# Reshaping a minibinder against a MarR family regulator

The starting design is a 94-residue minibinder that lays two helices against its target, a MarR family winged helix-turn-helix transcriptional regulator from Alicyclobacillus. All structures and binding outcomes here are computed, not measured in the lab.

Target: MMSLIEEIQHGQDRAIDRISLTVMQQAMVSGKVRPSDIAKTLQVNPSSVTRRVQTLEDEGRVSVVVDPNDHRSCLIDITDKGREELKRLEDAGLDVFSRILEGWSEDEVCTFANLTLRFANSMKNWRLSHPATQESKSTSPRKKRWR

Starting design: REREERRARRQLEFFDRALEEAEEELEILEELKEEVKEIEEEAREEGDDDREEFEAMRAAIRREIKRKAIKILYVFIMVLYWMGERRDDDRRAR

This is the structural model for those sequences.
């Protein structure tokens, strides 16, 4: 439910906006990232990403370097301060989530985790069995449901 | 069209990577469960001299098992939430 996620986000002491969080997370996971890629992932205006990146750099949470392959663009990398902030946010969210599950037994939590990952694998296997990238030239335009 | 397909492909790749990492953590969790069983078997063989040490070790490992299972759930649920909600986050600017 959406309210559960909102409660976890409120339990984090400092709510961070989604653009800033995504910039730092993707820089940490993928290494240096481009602002344009982040804007595409979030479906937001690139200027919004650039503005937030500048704020994050001013706060020392990311570093920005010129792209060696295109001097008109930049690459964003996370700093040690940014890593520490992401860890604090993760720990706060985990703490709230742990309190929600406080009354659950060890076995119940483990079963839930196993079933969750089993469901995720079923979703992946279904997707691989029905490849969307294998488009045939569908020539049934305007065809509704009875054809 | 190509932009939408590239974005969707990128999201699915992120989901698959998160799933692989979660499965690795689940394997570690299963190893911890086997370790608890080994400690319980040793406690039956050792008698009273080491009982307090075995109980402390077992309790610590059980706490780690629950903590790790909670982390697996949290990370994966947040991945699913991120994939479904990204369009609405623009309105949460402060």
């Amino acid at each position: 439910m959406m309210s559960l996620i909102e409660e976890i986000q409120h339990g984090q002491d400092r709510a961070i906006d989604r653009i800033s969080l995504t910039v730092m997370q993707q820089a940490m996971v993928s290494g240096k990232v481009r602002p344009s890629d982040i804007a595409k992932t979030l479906q937001v205006n690139p200027s919004s990403v650039t503005r937030r990146v500048q704020t994050l750099e001013d706060e020392g949470r990311v570093s920005v370097v010129v792209d060696p392959n295109d001097h008109r663009s930049c690459l964003i990398d996370i700093t040690d301060k940014g890593r520490e902030e992401l860890k604090r946010l993760e720990d706060a969210g985990l703490d709230v989530f742990s309190r929600i599950l406080e009354g659950w037994s060890e076995d119940e939590v483990c079963t839930f985790a196993n079933l969750t990952l089993r469901f995720a694998n079923s979703m992946k296997n279904w997707r691989l069995s029905h490849p969307a990238t294998q488009e045939s030239k569908s020539t049934s335009p305007r065809k509704k449901r009875w054809r | 069209r190509e932009r939408e397909e590239r974005r969707a492909r990128r999201q699915l790749e992120f989901f698959d990577r998160a799933l692989e990492e979660a499965e690795e953590e689940l394997e570690i969790l299963e190893e911890l469960k086997e370790e608890v069983k080994e400690i319980e078997e040793e406690a039956r063989e050792e008698g009273d001299d080491d009982r307090e040490e075995f109980e402390a070790m077992r309790a610590a490992i059980r706490r780690e098992i629950k903590r790790k299972a909670i982390k697996i759930l949290y990370v994966f649920i947040m991945v699913l939430y991120w994939m479904g909600e990204r369009r609405d986050d623009d309105r949460r600017a402060r």

The binder's first helix runs along the target from Cys110 to Arg127. Its second sets Ile70, Leu73 and Tyr74 against a hydrophobic patch around target Phe97. Each candidate changes the binder and is compared with the reference, the best design so far.

## I70Y and L73V

Would I70Y with L73V be considered affinity-maturing?

Result: No, predicted affinity stays flat, and the reference stands. In the second helix, Tyr70 gains target Val109 but loses Phe97, while the shorter Val73 gives up target Thr116. Gains and losses may cancel.

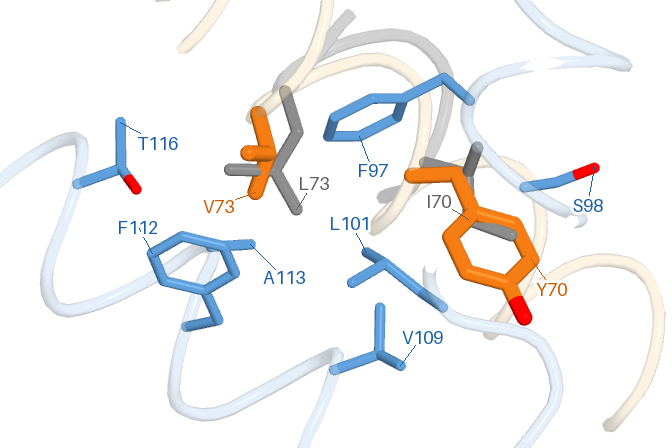
I70Y and L73V near target Phe97, Val109 and Thr116, with old side chains gray, new ones orange and target residues blue. In every panel, a dashed line is a polar contact in that particular model; some don't hold up in repeat predictions, and the text doesn't count them.

## K33V and Y81I

Does binding survive K33V and Y81I intact?

Result: No, it is predicted to weaken, and both are dropped. Lys33 originally meets target Cys110, and Tyr81 rests against target Met2, Ile5 and Gln9. The candidate cannot be placed reliably, so contacts cannot explain the loss.

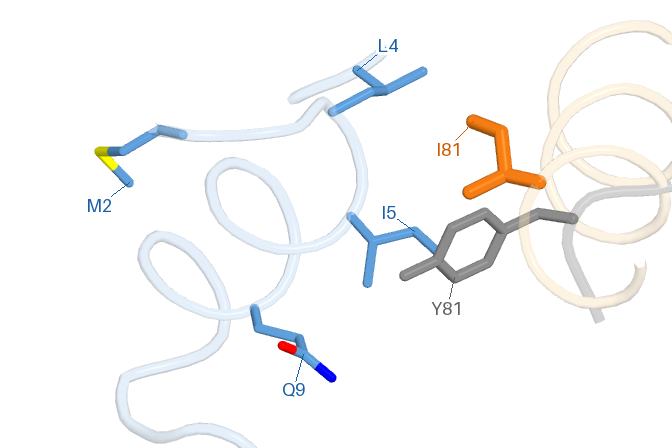
Y81I beside target Met2, Ile5 and Gln9.

## K66Y, I72W and W82Y

Do K66Y, I72W and W82Y reduce affinity?

Result: Yes, predicted affinity falls, and none is kept. Tyr66 loses the lysine's hydrogen bond to the backbone of target Trp104, and position 82 remains marginal. Trp72 adds hydrogen bonds to target Ala113 and Thr116, but the binder shifts and first-helix contacts disappear, perhaps to accommodate its bulk.

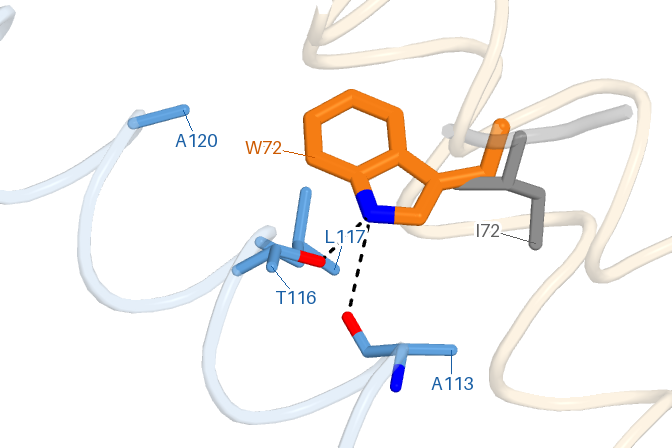
I72W near target Ala113 and Thr116, with the old binder overlaid on the new pose.

## R9Y and I65Y

Would R9Y with I65Y mature affinity?

Result: No, the pair erodes modelled affinity and is discarded. Tyr9 reaches target Gln134 where arginine had no steady partner, and position 65 moves from target Glu106 to Cys110. The binder repositions, losing first-helix contacts with target Asn114, Leu117 and Asn121, which may outweigh the additions.

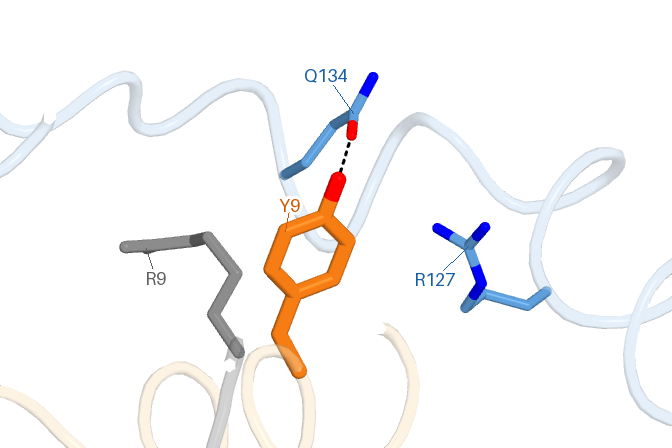
R9Y near target Arg127 and Gln134, with the old binder overlaid on the new pose.

## K71M and Y74I

Does binding hold through K71M and Y74I?

Result: No, computed binding weakens, so the reference stays. Met71 keeps target Leu94 and adds Glu90, but Ile74 loses the tyrosine's contacts with target Ile8 and Leu94. A short, branched side chain probably covers this patch less well than a ring.

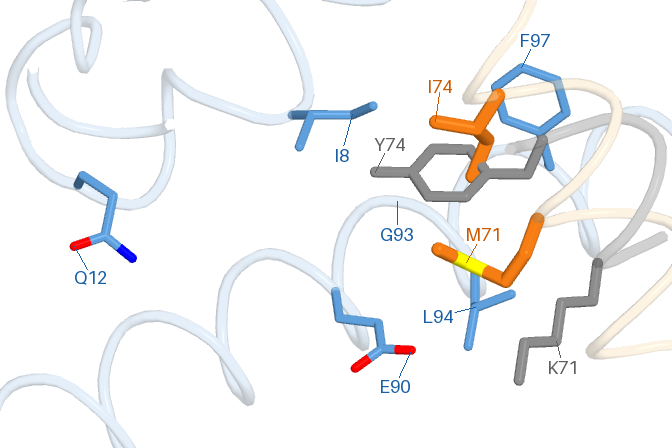
K71M and Y74I near target Ile8, Glu90 and Leu94.

## R10L, L19V and R94Q

Do R10L, L19V and R94Q lower affinity?

Result: No, predicted affinity seems steady, and the reference remains. Arg10 only grazes the target, and neither Leu10 nor either residue at loop position 94 engages it steadily. Val19 loosens the leucine's hold on target Ala120 and Asn121, apparently at little cost.

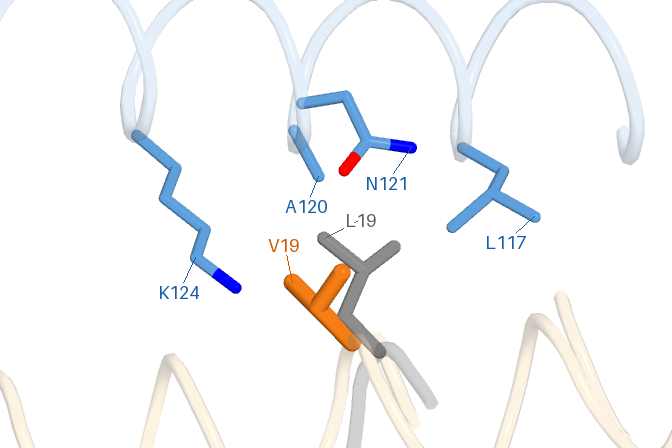
L19V beside target Ala120 and Asn121.

## L26S, I65Y and W82L

Would L26S, I65Y and W82L count as affinity-maturing?

Result: No, they erode predicted affinity and are set aside. Small, polar Ser26 gives up most of the leucine's contact with target Asn114 and Leu117, plausibly a costly loss. Tyr65 again trades target Glu106 for Cys110, while residue 82, now leucine, gains a backbone hydrogen bond to target Arg18.

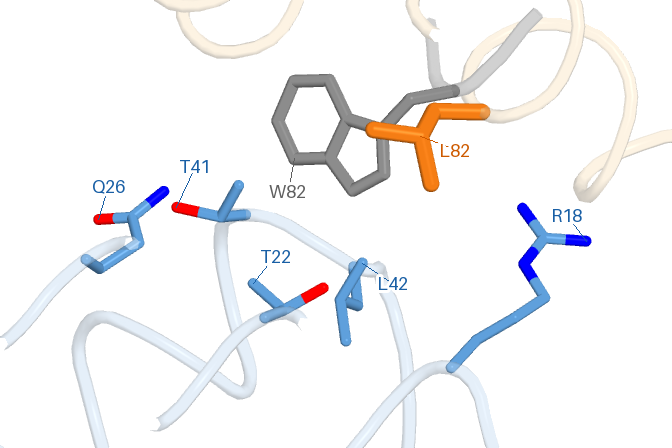
W82L near target Arg18 and Thr22.

## K71R and R86V

Does binding survive K71R and R86V?

Result: Yes, it is predicted to stay intact, though the reference is not displaced. Arg71 keeps target Leu94 and adds a salt bridge with Glu90, while loop residue 86 loses a glancing contact with target Gln43. Exposed salt bridges often contribute little because water competes for the charges.

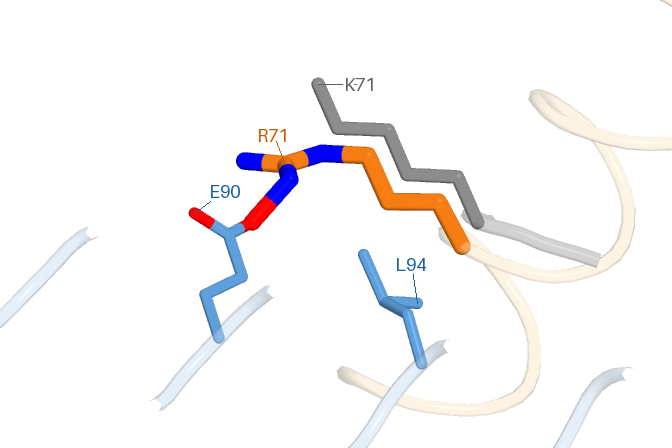
K71R beside target Glu90 and Leu94.

## L12N and A22M

Do L12N and A22M reduce affinity?

Result: No, predicted affinity increases, and this candidate becomes the reference. Asn12 meets target Arg127 as leucine did. Met22 keeps the alanine's contact with target Leu117 and extends to Thr116. A long, flexible side chain may fill spare room between the helices, although neither change is tested alone.

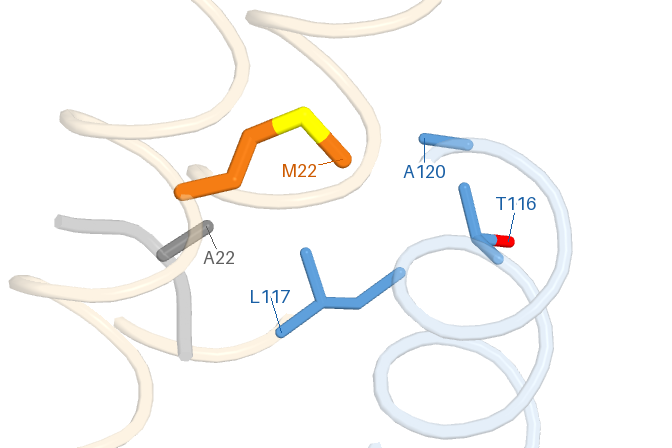
A22M against target Thr116 and Leu117.

## K66F, Y74M and M78N

Would K66F, Y74M and M78N mature affinity?

Result: No, modelled affinity erodes, and all are dropped. Phe66 finds hydrophobic partners but forfeits the hydrogen bond to target Trp104. Met74 retains only target Phe97, Asn78 loses target Ile8, and the binder shifts. The new packing seemingly cannot repay these losses.

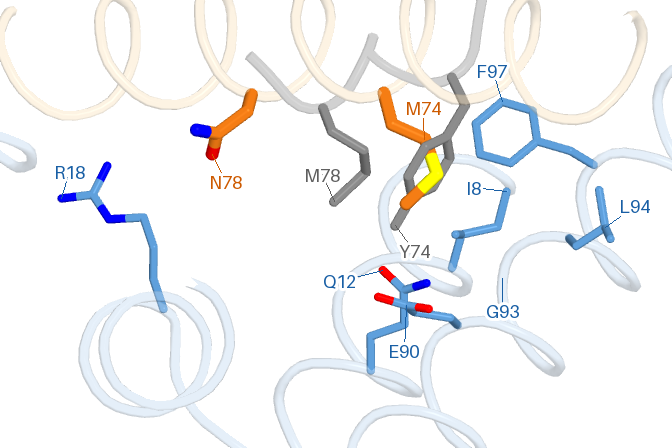
Y74M and M78N near target Ile8, Gln12 and Phe97.

## W82Q and D90I

Does binding come through W82Q and D90I intact?

Result: Yes, and it is predicted to improve, making this the new reference. Trp82 lay against target Arg18 and Leu42. Gln82 instead touches target Leu21 and hydrogen-bonds to Thr22, Gln25 and, through its backbone, Arg18. Binder Arg10 also gains a salt bridge with target Asp37. Since third-helix Ile90 has no steady partner, the glutamine's fit to polar neighbours is the likelier cause.

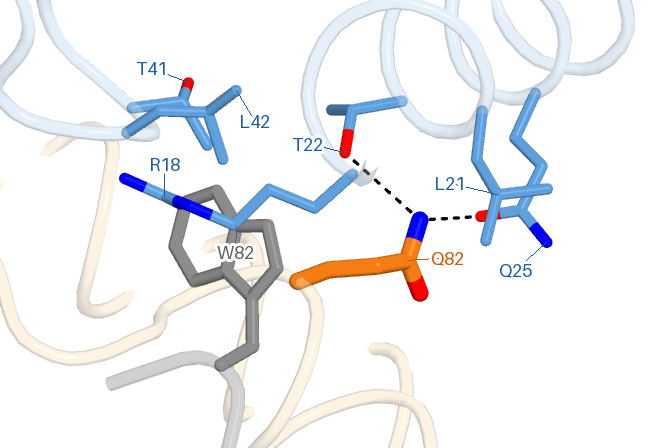
W82Q among target Arg18, Leu21, Thr22 and Gln25.

## F14Q, K33E and Y74F

Do F14Q, K33E and Y74F cost affinity?

Result: Yes, computed affinity decreases, and the reference stands. Gln14 loses the ring's contacts with target Thr22, Gln26 and Thr41, Phe74 loses target Glu90, and position 33 still only brushes target Cys110. The binder shifts, suggesting that Phe14 may help seat the first helix.

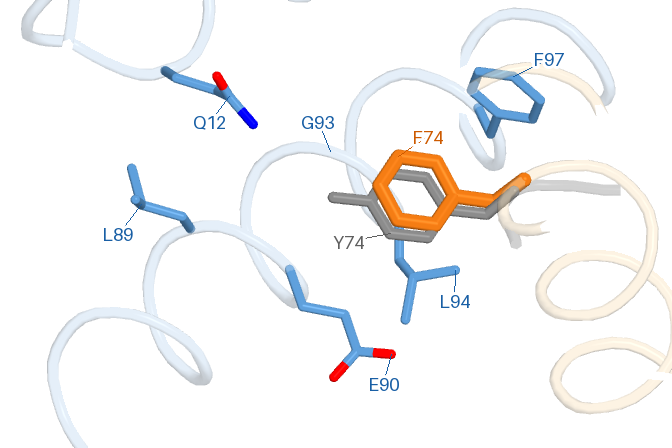
Y74F near target Glu90, Leu94 and Phe97.

## L73M and Y74N

Would L73M with Y74N be affinity-maturing?

Result: No, the pair erodes predicted affinity and is not kept. Met73 exchanges target Thr116 for Leu101 and Val109. Asn74 loses target Glu90 and Gly93, and its small polar amide is probably a poor cover for target Leu94 and Phe97.

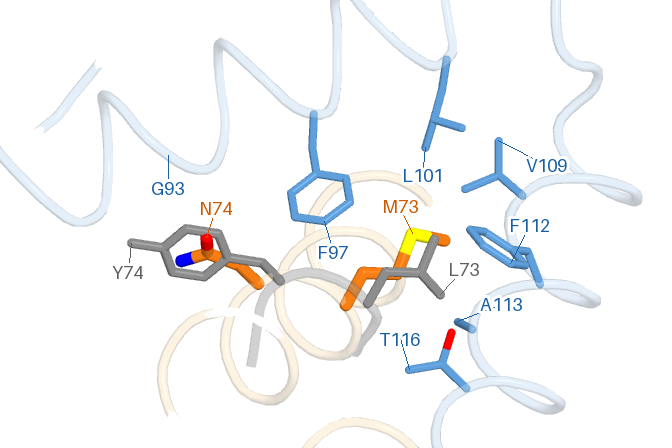
L73M and Y74N around target Gly93, Phe97 and Val109.

## N12Y, Y81R and R86V

Does binding withstand N12Y, Y81R and R86V?

Result: No, it weakens in the prediction, and the reference stays. Tyr12 keeps target Arg127, and Val86 only skims the surface. Arg81 hydrogen-bonds to target Gln12 but abandons the tyrosine's packing against target Met2, Ile5, Arg18 and Leu21, the likeliest source of the loss.

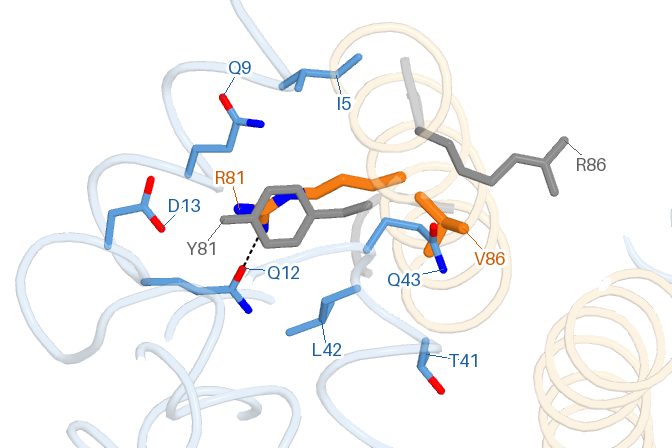
Y81R and R86V near target Ile5, Gln12 and Gln43.

## R6Q, D16E and L73H

Do R6Q, D16E and L73H reduce affinity?

Result: No, modelled affinity seems steady, and none is carried forward. Gln6 removes a positive charge near target Lys40, while Glu16 loses the salt bridge to target Arg127. His73 keeps the leucine's partners and hydrogen-bonds to target Thr116. These effects may offset one another.

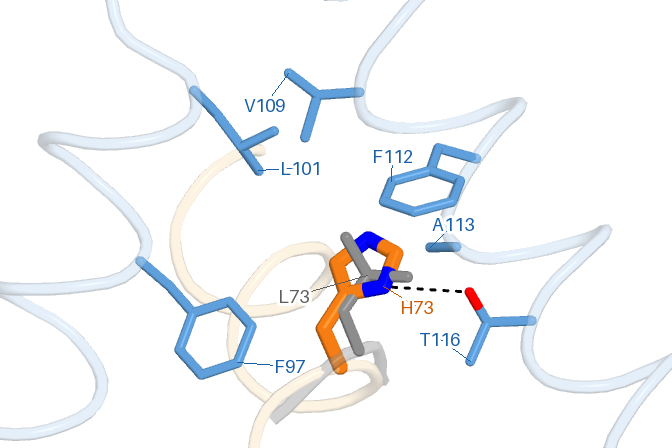
L73H among target Phe97, Phe112 and Thr116.

## R62E and Q82H

Would R62E with Q82H mature affinity?

Result: No, predicted affinity erodes, and both are discarded. Glu62 turns a salt bridge with target Glu106 into a like-charge encounter. His82 loses the glutamine's hydrogen bonds to target Thr22 and Gln25 and finds no steady partner. Either could explain the decline.

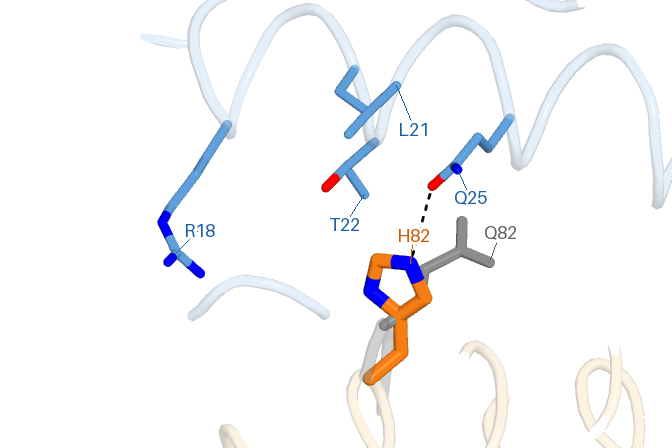
Q82H near target Thr22 and Gln25.

## L19V, I70Y and I90T

Does binding survive L19V, I70Y and I90T?

Result: Yes, and predicted binding improves, so this becomes the reference. Tyr70 keeps target Phe97 and Ser98 and adds Leu94, Leu101 and Val109. Val19 retains only target Ala120, and position 90 remains unengaged. The ring's wider coverage plausibly helps. Its earlier pairing with Val73 brought no gain, so the benefit may depend on Leu73 or the other changes.

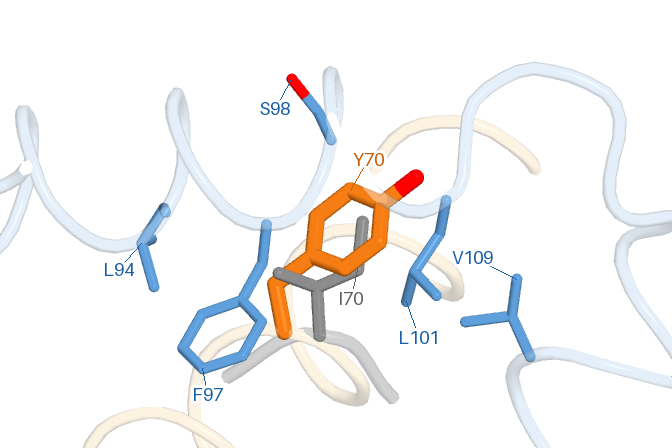
I70Y against target Leu94, Phe97, Leu101 and Val109.

## The final design

This last reference is the best overall, with a confidently modelled interface and predicted binding far better than at the start. It carries L12N, L19V, A22M, I70Y, W82Q and D90T, the last by way of isoleucine.

Final design: REREERRARRQNEFFDRAVEEMEEELEILEELKEEVKEIEEEAREEGDDDREEFEAMRAAIRREIKRKAYKILYVFIMVLYQMGERRDDTRRAR

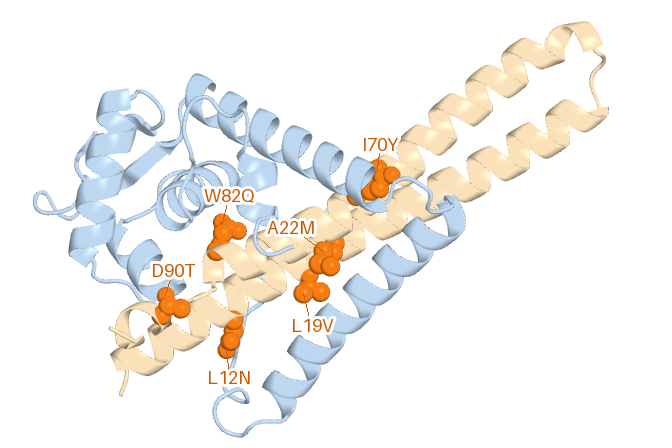
The final complex, with the target pale blue, the binder pale orange and side chains that differ from the start as orange spheres.

## What this target wants

Because changes come in groups, preferences at individual positions are inferences. The predictions favor broad coverage of the target's Leu94 and Phe97 patch by binder Tyr70, Leu73 and Tyr74. Position 73 appears to tolerate histidine, whereas every candidate replacing Tyr74 fares worse. Along the first helix, they favor hydrophobic Met22 and Leu26 against target Leu117, and Phe14 near target Thr41.

Toward the end of the second helix, the predictions favor aromatic Tyr81 against target Ile5 and Leu21, with Gln82 hydrogen-bonding to target Thr22 and Gln25. They also favor a positive Arg62 opposite target Glu106.

They disfavor candidates that shrink the side chains at binder positions 14, 26 or 74, replace Tyr81, reverse the charge at 62, or put aromatic rings at 65, 66 or 72, where added bulk often accompanies a shifted binder.